The target is enoyl-CoA hydratase from Bacillota.

Target sequence: MIKQISYDDIRVGDSAIMNKRISVKDVESFAEILNDKDSFHVDEEVARKSIFGKRVCHGMHIASYISEVTGKELPGFGTIYLNQTLNFKTPVYLNSNITIEVKVLEKLPRRKLRMLTVIKDEDENLVLDGEAIVKVSK

Starting nanobody, numbered sequentially along the chain: QVQLQESGGGLVQAGGSLRLSCAASGTDLRSYPTGWYRQAPGKEREFVATIFPNGGTNYADSVKGRFTISRDNAKNTVYLQMNSLKPEDTAVYYCAVSENDLYYPAYWGQGTQVTVSS

In silico complex, binder last:
């Protein structure tokens, strides 16, 4: 079922949550798009020498799931992404679960929303936070 | 200048415990990841544990469940509590902070010897 919530039906405080498991294949697919062959995201020896100690997901890959929540859940289909701030706090290791939450903070003119965007890991550590501005399709 | 000073090493019997300390000056350990590493004779230096600014932690598989990294913000000091020690844990232990290199250790302490007898 495709969600598409109209601007007039959205209220400040509305939120949506999505859970994701980040597989090795997901990270390797994202790395392939970037032509990333030798970093601590893909190379175990490089990762072992890093402060992370193990391979970690690309921060921007993890952040990209915010767009999935806004595009599938709130506001849903046809949402146009205009702005995003990101503060990265904790890395996500491969084969981890994350929870993505978006929350409407403010309704803006011309069908725009300011949204709080937060990702946490399975231990409730804050992975990243920030705010988005999106335009609702209808 | 960033300076890191490890302490708390020593000789301990297998099954015992030690607590290592890493006191920092010239940097704020709340701002950057801090890690513990170790180097056994004839081996490469290996990762042990990291603590991140937000308090998140990560451990090498060989020490997970036995070692705990923590930070005292007031003392600008990071600790490694080592329990259930094994002879394989014998090594020089170093603390390191990533500061300007963000993802790799940039500054290292001089190390503290841990020896676990069987």
């Amino acid at each position: 079922m495709i969600k598409q919530i109209s601007y007039d039906d959205i209220r400040v405080g509305d939120s949506a949550i999505m859970n994701k498991r980040i597989s090795v294949k997901d990270v390797e697919s994202f790395a392939e798009i970037l032509n990333d062959k030798d970093s601590f995201h893909v190379d175990e020896e490089v990762a072992r020498k890093s402060i992370f100690g193990k391979r970690v997901c690309h921060g921007m890959h993890i952040a990209s799931y915010i767009s999935e929540v806004t595009g599938k859940e709130l506001p849903g289909f046809g949402t146009i992404y205009l702005n995003q701030t990101l503060n990265f706090k904790t890395p996500v290791y491969l084969n981890s679960n994350i929870t993505i939450e978006v929350k409407v903070l403010e309704k803006l003119p011309r069908r725009k929303l300011r949204m709080l965007t937060v990702i946490k890991d399975e231990d409730e550590n804050l992975v990243l936070d920030g705010e988005a501005i999106v335009k609702v399709s209808k | 200048q960033v300076q890191l000073q490890e302490s708390g090493g020593g000789l301990v019997q297998a099954g015992g415990s030690l607590r290592l300390s890493c006191a920092a000056s010239g940097t704020d350990l709340r701002s950057y990841p801090t890690g513990w590493y170790r180097q056994a004779p004839g081996k490469e230096r290996e990762f042990v544990a990291t603590i991140f600014p937000n308090g998140g932690t990560n451990y090498a598989d060989s020490v997970k469940g036995r070692f705990t990294i923590s930070r005292d913000n007031a003392k600008n000091t990071v600790y490694l509590q080592m329990n259930s020690l094994k002879p394989e844990d014998t090594a020089v232990y170093y603390c390191a902070v990533s500061e300007n290199d963000l993802y790799y250790p940039a500054y290292w302490g001089q190390g503290t010897q841990v020896t676990v007898s069987s």

However plausible they look, the structures and binding effects described here are computed predictions, not measurements.

Q: Does the binder bind the target better with Pro33Leu?

A: No, it is predicted to bind worse. Pro33, in the binder's CDR1, rests against target Ile51, and with leucine there the candidate has no reliable modelled placement on the target. The longer side chain may not fit, or the loop may miss proline's rigidity. The starting sequence remains our working design.

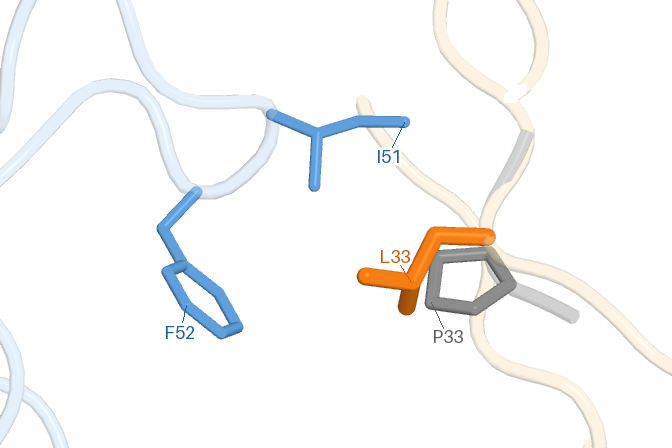
Pro33Leu beside target Ile51 and Phe52, with the old side chain in gray, the new one in orange and target residues in blue. Throughout, dashed lines are the polar contacts of just the one model drawn; the text counts only contacts that most of the models share.

Q: Can you tell me whether Phe52Glu in the binder improves or worsens binding?

A: It worsens predicted binding. Both chains have a Phe52: the binder's, in CDR2, lies against the target's Phe52 and Pro91. Glutamate leaves no dependable bound arrangement, plausibly because a charged group gives up water at this nonpolar patch and gets little in return. We keep phenylalanine.

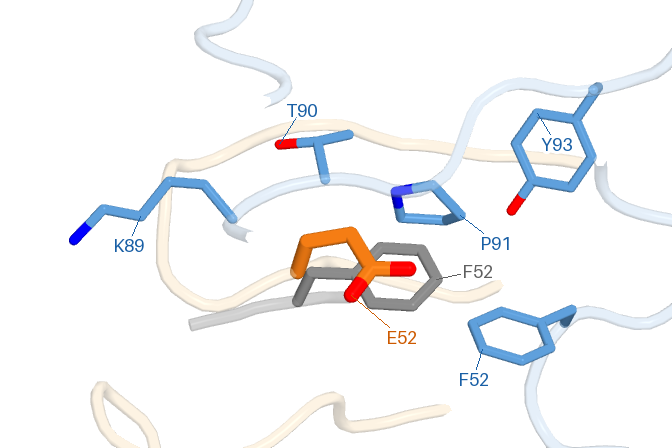
Binder Phe52Glu among target Phe52, Lys89, Thr90, Pro91 and Tyr93.

Q: How does the Asn58Ala substitution alter the interaction with the target?

A: It leaves the modelled interaction about as strong. Asn58, in CDR2, hydrogen-bonds to target Tyr93 and the backbone of target Phe52, and leans on target Lys54 and Tyr93. Alanine retains only the packing with Tyr93.

Elsewhere, binder Asn54 gains a hydrogen bond to the backbone of target Lys89, binder Lys64 trades its closeness to the similarly charged target Lys54 for a salt bridge with target Asp123, and binder Tyr104 loses contact with target Phe40. Gains and losses may roughly cancel, and the substitution is not adopted.

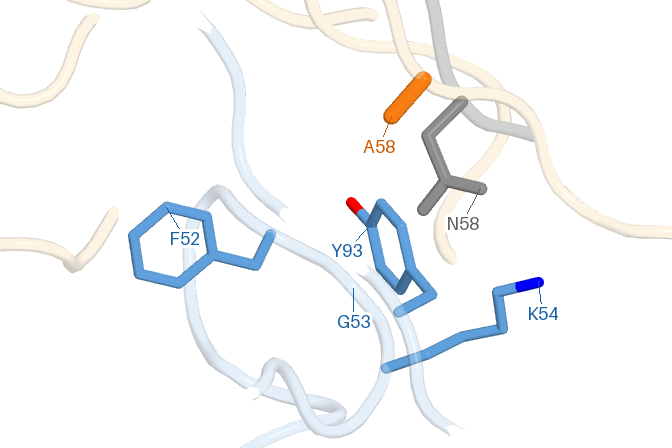
Asn58Ala with target Phe52, Gly53, Lys54 and Tyr93.

Q: Briefly: Tyr103Phe and binding?

A: Essentially no predicted effect. At this CDR3 position, either ring sits against target Phe40 and Phe52, and the backbone hydrogen bond to the backbone of target Ile51 survives. The hydroxyl therefore seems dispensable, although the binder's neighboring Tyr104 comes away from target Phe40. Tyr103 stays.

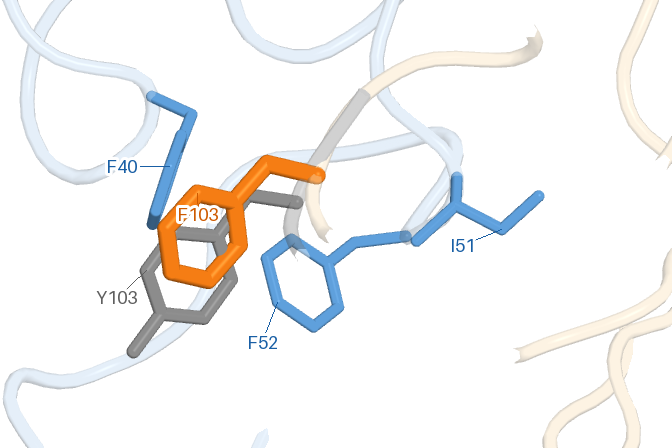
Tyr103Phe with target Phe40, Ile51 and Phe52.

Q: Compared with the working design, does the binder's Phe52Lys version have improved binding?

A: No, predicted binding declines. The ring that meets target Phe52 and Pro91 is gone, and no convincing complex emerges. Since both charges fare poorly here, the likely trouble is replacing an aromatic surface with a charged one, whatever its sign. The working design is unchanged.

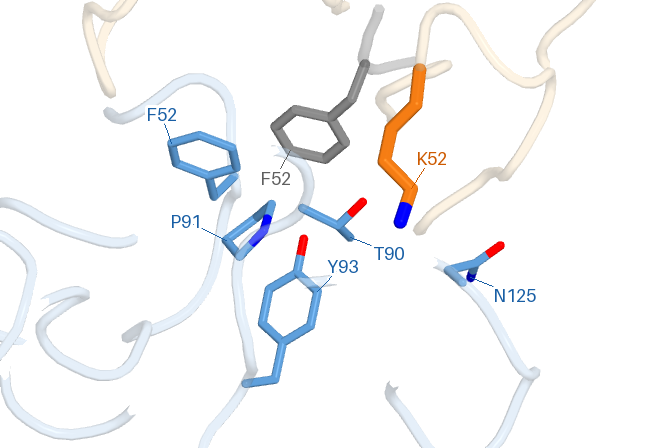
Binder Phe52Lys among target Phe52, Thr90, Pro91, Tyr93 and Asn125.

Q: How would you describe the impact of Gly35Asp on binding?

A: Negative, according to the prediction. Gly35, in CDR1, only grazes target Ile51, and the aspartate candidate cannot be placed on the target with confidence. A faint contact need not mean spare room: aspartate probably brings both bulk and charge too near a hydrophobic side chain. Glycine stays.

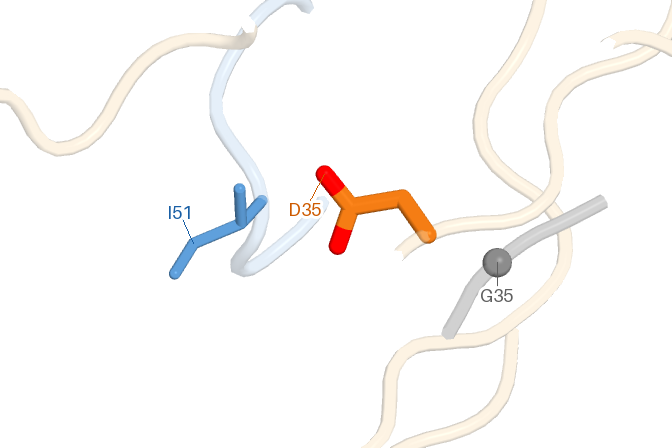
Gly35Asp next to target Ile51.

Q: Does the binder bind the target better with Asn58Gly?

A: Yes, it is predicted to bind far better. Glycine gives up asparagine's hydrogen bonds to target Phe52 and Tyr93, along with its packing, and merely brushes Tyr93. Binder Lys64 leaves target Lys54 and forms salt bridges with target Glu122 and Asp123, while binder Tyr104 loses target Phe40.

Recall that alanine produces much the same rearrangement, without the Glu122 bridge, and is neutral. That bridge may help, as may glycine's smaller size or freer backbone, but the contacts alone do not explain so large a gain. Asn58Gly enters the working design.

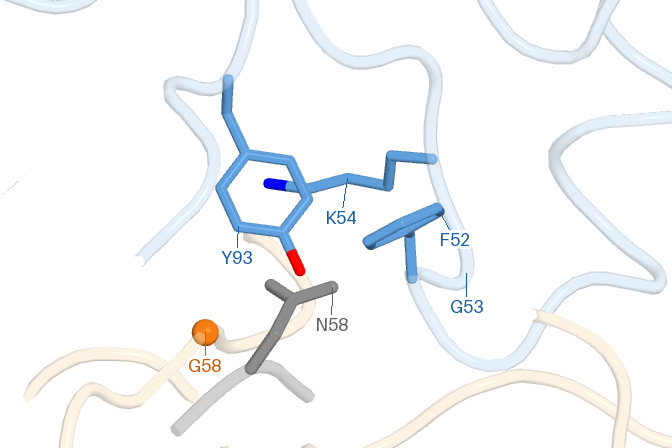
Asn58Gly with target Phe52, Gly53, Lys54 and Tyr93.

Q: Can you tell me whether Gly35Tyr/Phe52His in the binder improves or worsens binding?

A: It greatly worsens predicted binding. In the working design, Gly35 skims target Ile51 and binder Phe52 nestles against target Phe52, Thr90 and Pro91. With both replaced, the binding geometry becomes uncertain. Tyrosine may crowd Ile51, and the smaller, more polar histidine may cover its patch poorly, but we cannot divide the blame. Neither is kept.

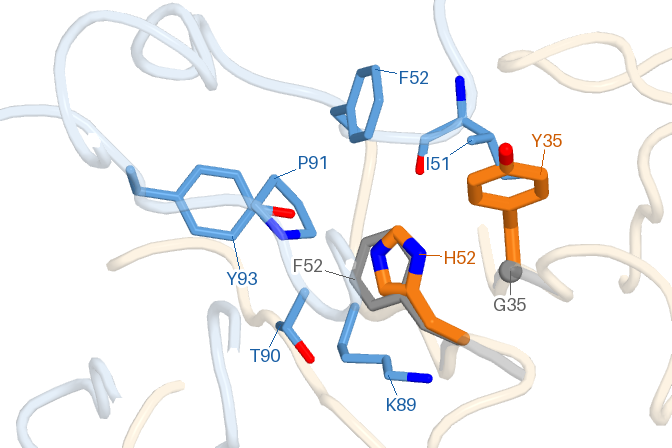
Gly35Tyr/Phe52His laid onto the earlier design's pose, with target Ile51, Phe52, Lys89, Thr90, Pro91 and Tyr93.

Q: How do the substitutions Pro33Ala/Asn54Ser alter the interaction?

A: The modelled interaction is enhanced. Ala33 sits against target Ile51 as proline does. In CDR2, Ser54 preserves asparagine's packing with target Lys89 and its hydrogen bond to target Thr90, but bonds to the target backbone at Lys89 instead of Leu126. A short hydroxyl side chain may suit this loop, though either substitution could be responsible for the gain. Both are carried forward.

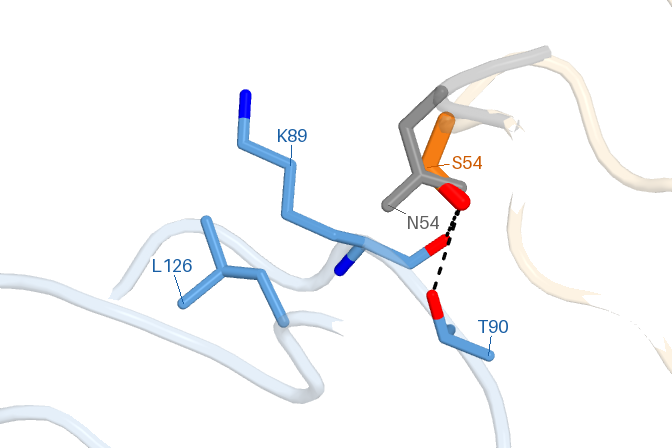
Asn54Ser with target Lys89, Thr90 and Leu126.

Q: Briefly, what does Gly55Arg do to binding?

A: No real effect is predicted. Gly55, in CDR2, has only a glancing contact with target Asn125, and arginine does no more. Its long, charged side chain finds no salt bridge and presumably stays in the solvent. We retain glycine.

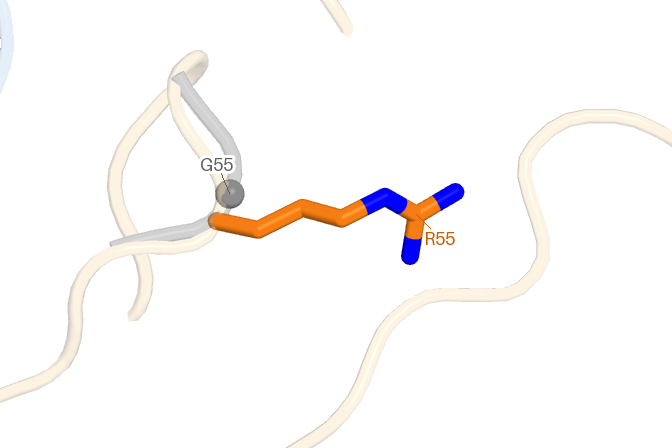
Gly55Arg, with no target residue close enough to be drawn.

Q: Against the working design, could you tell me if the Ala33Phe version has improved binding?

A: No, computed binding declines. Phenylalanine contacts target Ile51 just as alanine does, but the binder's Ser98, in CDR3, loses its own contact with that residue. The ring may disturb the fit of the loops around Ile51. Ala33 remains.

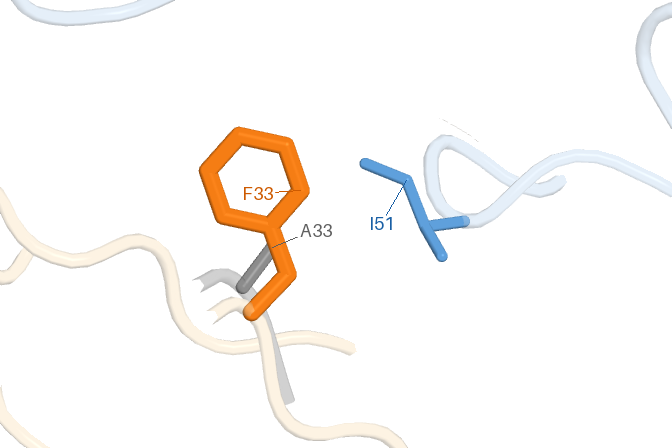
Ala33Phe next to target Ile51.

Q: How would you describe the impact of Gly56Ser?

A: Most likely negative, going by the prediction. Gly56, in CDR2, lightly touches target Thr90 and Asn125. Serine settles against Asn125, but binder Ser54 loses its packing with target Lys89. Glycine allows backbone angles that other residues find costly, so adding a side chain may distort this stretch of the loop. We leave Gly56 in place.

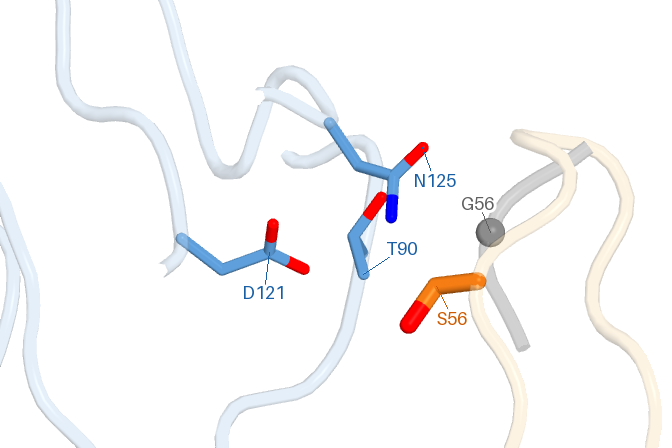
Gly56Ser with target Thr90, Asp121 and Asn125.

Q: Does the binder bind the target better with Leu102Thr?

A: No, predicted binding is about the same. Leu102, in CDR3, scarcely reaches target Ile51, and threonine makes no lasting contact with the target. There seems to be little to lose here, and the working design keeps leucine.

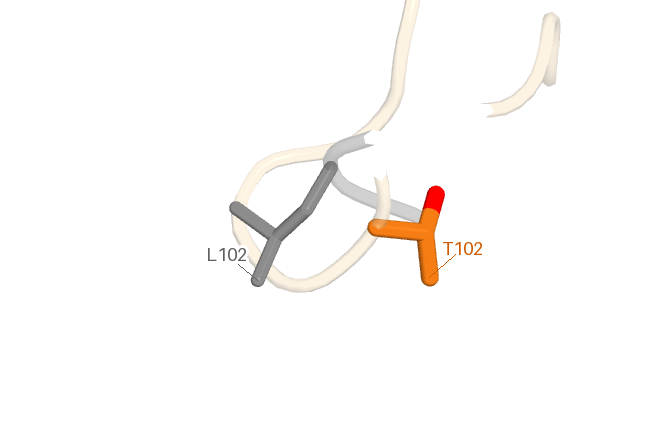
Leu102Thr, with no target residue near enough to be shown.

Q: Can you tell me whether Thr50Ile improves or worsens binding?

A: It improves predicted binding. Thr50, in CDR2, hydrogen-bonds to the backbone of target Ile51, whereas isoleucine makes a nonpolar contact with that residue. The binder's framework Tyr37 moves its hydrogen bond from the backbone of target Ser50 to that of Ile51. Binder Phe52 also picks up packing with target Thr90, and the backbone of binder Thr57 gains a hydrogen bond to target Asn125.

A reasonable reading is that target Ile51 gains a hydrophobic neighbor while its backbone still has a polar partner. Thr50Ile joins the working design.

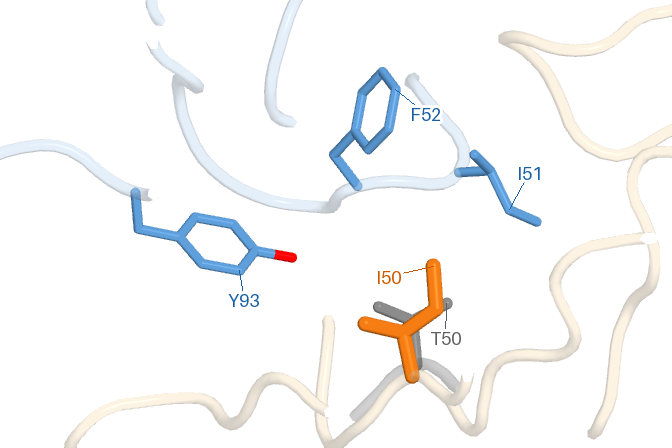
Thr50Ile with target Ile51, Phe52 and Tyr93.

Q: How does the Leu102Gly substitution alter the interaction?

A: It leaves the predicted interaction much as it is. Leu102 has no persistent target contact in the current working design, and neither does glycine. Even removing the side chain seems to cost little, but it brings no advantage and is not adopted.

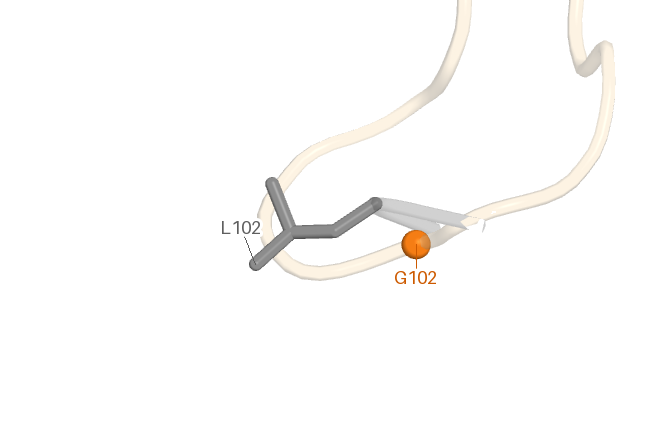
Leu102Gly, with no target residue close enough to appear.

Q: Briefly: Ala33Phe and binding, now that the binder carries Ile50?

A: It impairs predicted binding. Alanine now only grazes target Ile51, while phenylalanine presses against both target Ile51 and Phe52. The added contact does not explain the decline, but taken with the earlier leucine and phenylalanine candidates, it suggests a site with little room for bulk. We keep alanine.

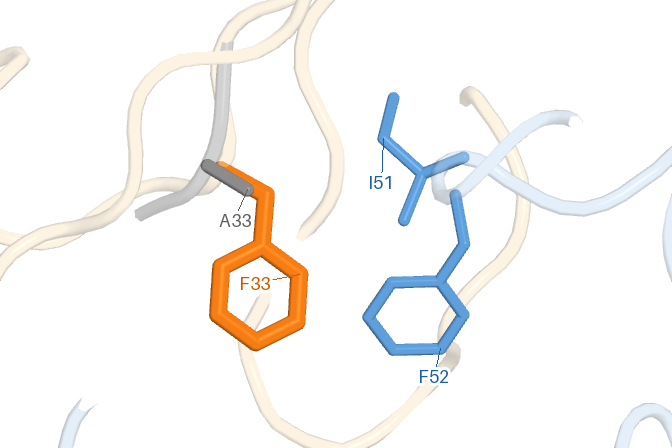
Ala33Phe beside target Ile51 and Phe52.

Q: Compared with the working design, does the Leu102Phe version show improved binding?

A: No, modelled binding is on a par. Neither leucine nor phenylalanine stays in touch with the target. Polar, tiny and aromatic replacements all behave alike here, as we would expect for a side chain outside the interface. Leu102 stays.

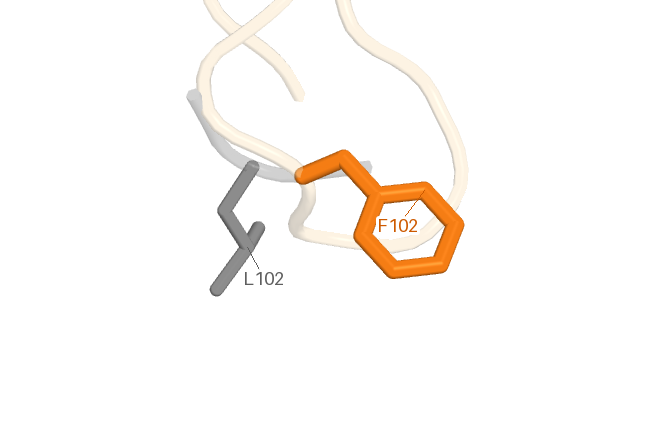
Leu102Phe, with no target residue near enough to be drawn.

Q: How would you describe the impact of Tyr104Leu on binding?

A: Negligible, the prediction suggests. Tyr104, in CDR3, lies along target Lys49 and Ser50, whereas leucine only skims those residues and target Ile51. The ring's packing apparently contributes little that leucine cannot supply. The working design retains tyrosine.

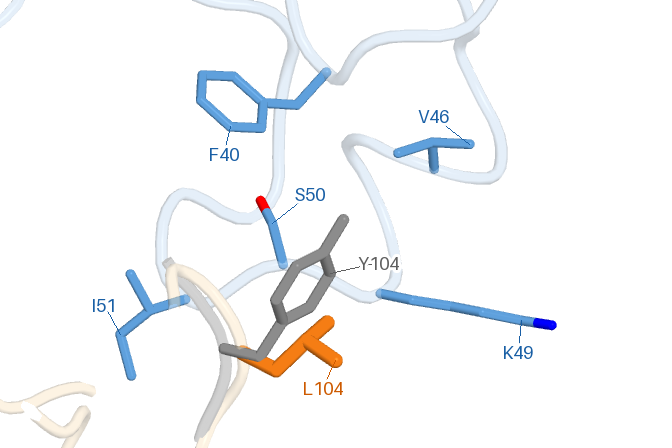
Tyr104Leu with target Phe40, Val46, Lys49, Ser50 and Ile51.

The best design overall carries Pro33Ala/Thr50Ile/Asn54Ser/Asn58Gly. It is predicted to bind far better than the starting nanobody, and its interface is modelled with confidence.

Final sequence: QVQLQESGGGLVQAGGSLRLSCAASGTDLRSYATGWYRQAPGKEREFVAIIFPSGGTGYADSVKGRFTISRDNAKNTVYLQMNSLKPEDTAVYYCAVSENDLYYPAYWGQGTQVTVSS

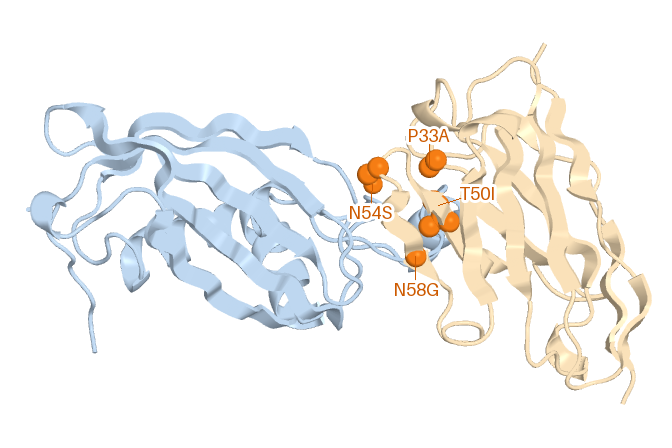
The whole final complex, with the target in pale blue, the binder in pale orange and the side chains that differ from the start as orange spheres.

What, then, does this target want from a binder? The predictions favor a close nonpolar fit around target Ile51 and Phe52. Binder Ile50, Ser98 and Pro105 gather around Ile51, while binder Tyr37 and the backbone of Tyr103 hydrogen-bond to its backbone. The binder's aromatic Phe47, Phe52 and Tyr103 meet target Phe52. Tyrosine and phenylalanine serve about equally at binder position 103, and phenylalanine is the best of the residues tried at 52, where it also covers target Thr90 and Pro91.

Around that core, the predictions favor small binder residues: glycine at 58, the clearest single gain, and glycine retained at 35 and 56. Alanine at 33 and serine at 54 are favored as a pair, with the serine hydrogen-bonding to target Lys89 and Thr90. The framework adds salt bridges from binder Glu44, Asp61 and Lys64 to target Arg48, Lys54 and Asp123 respectively, although no candidate substitutes those positions.

The predictions argue against bulk at binder position 33, charge of either sign at 52, aspartate at 35 and serine at 56, and strongly against Gly35Tyr/Phe52His. The substitutions tried at 55, 102 and 104 make little difference. On this surface, they favor leaving room for the target's Ile51 and Phe52 loop and meeting it with nonpolar side chains, even where that means giving up a hydrogen bond.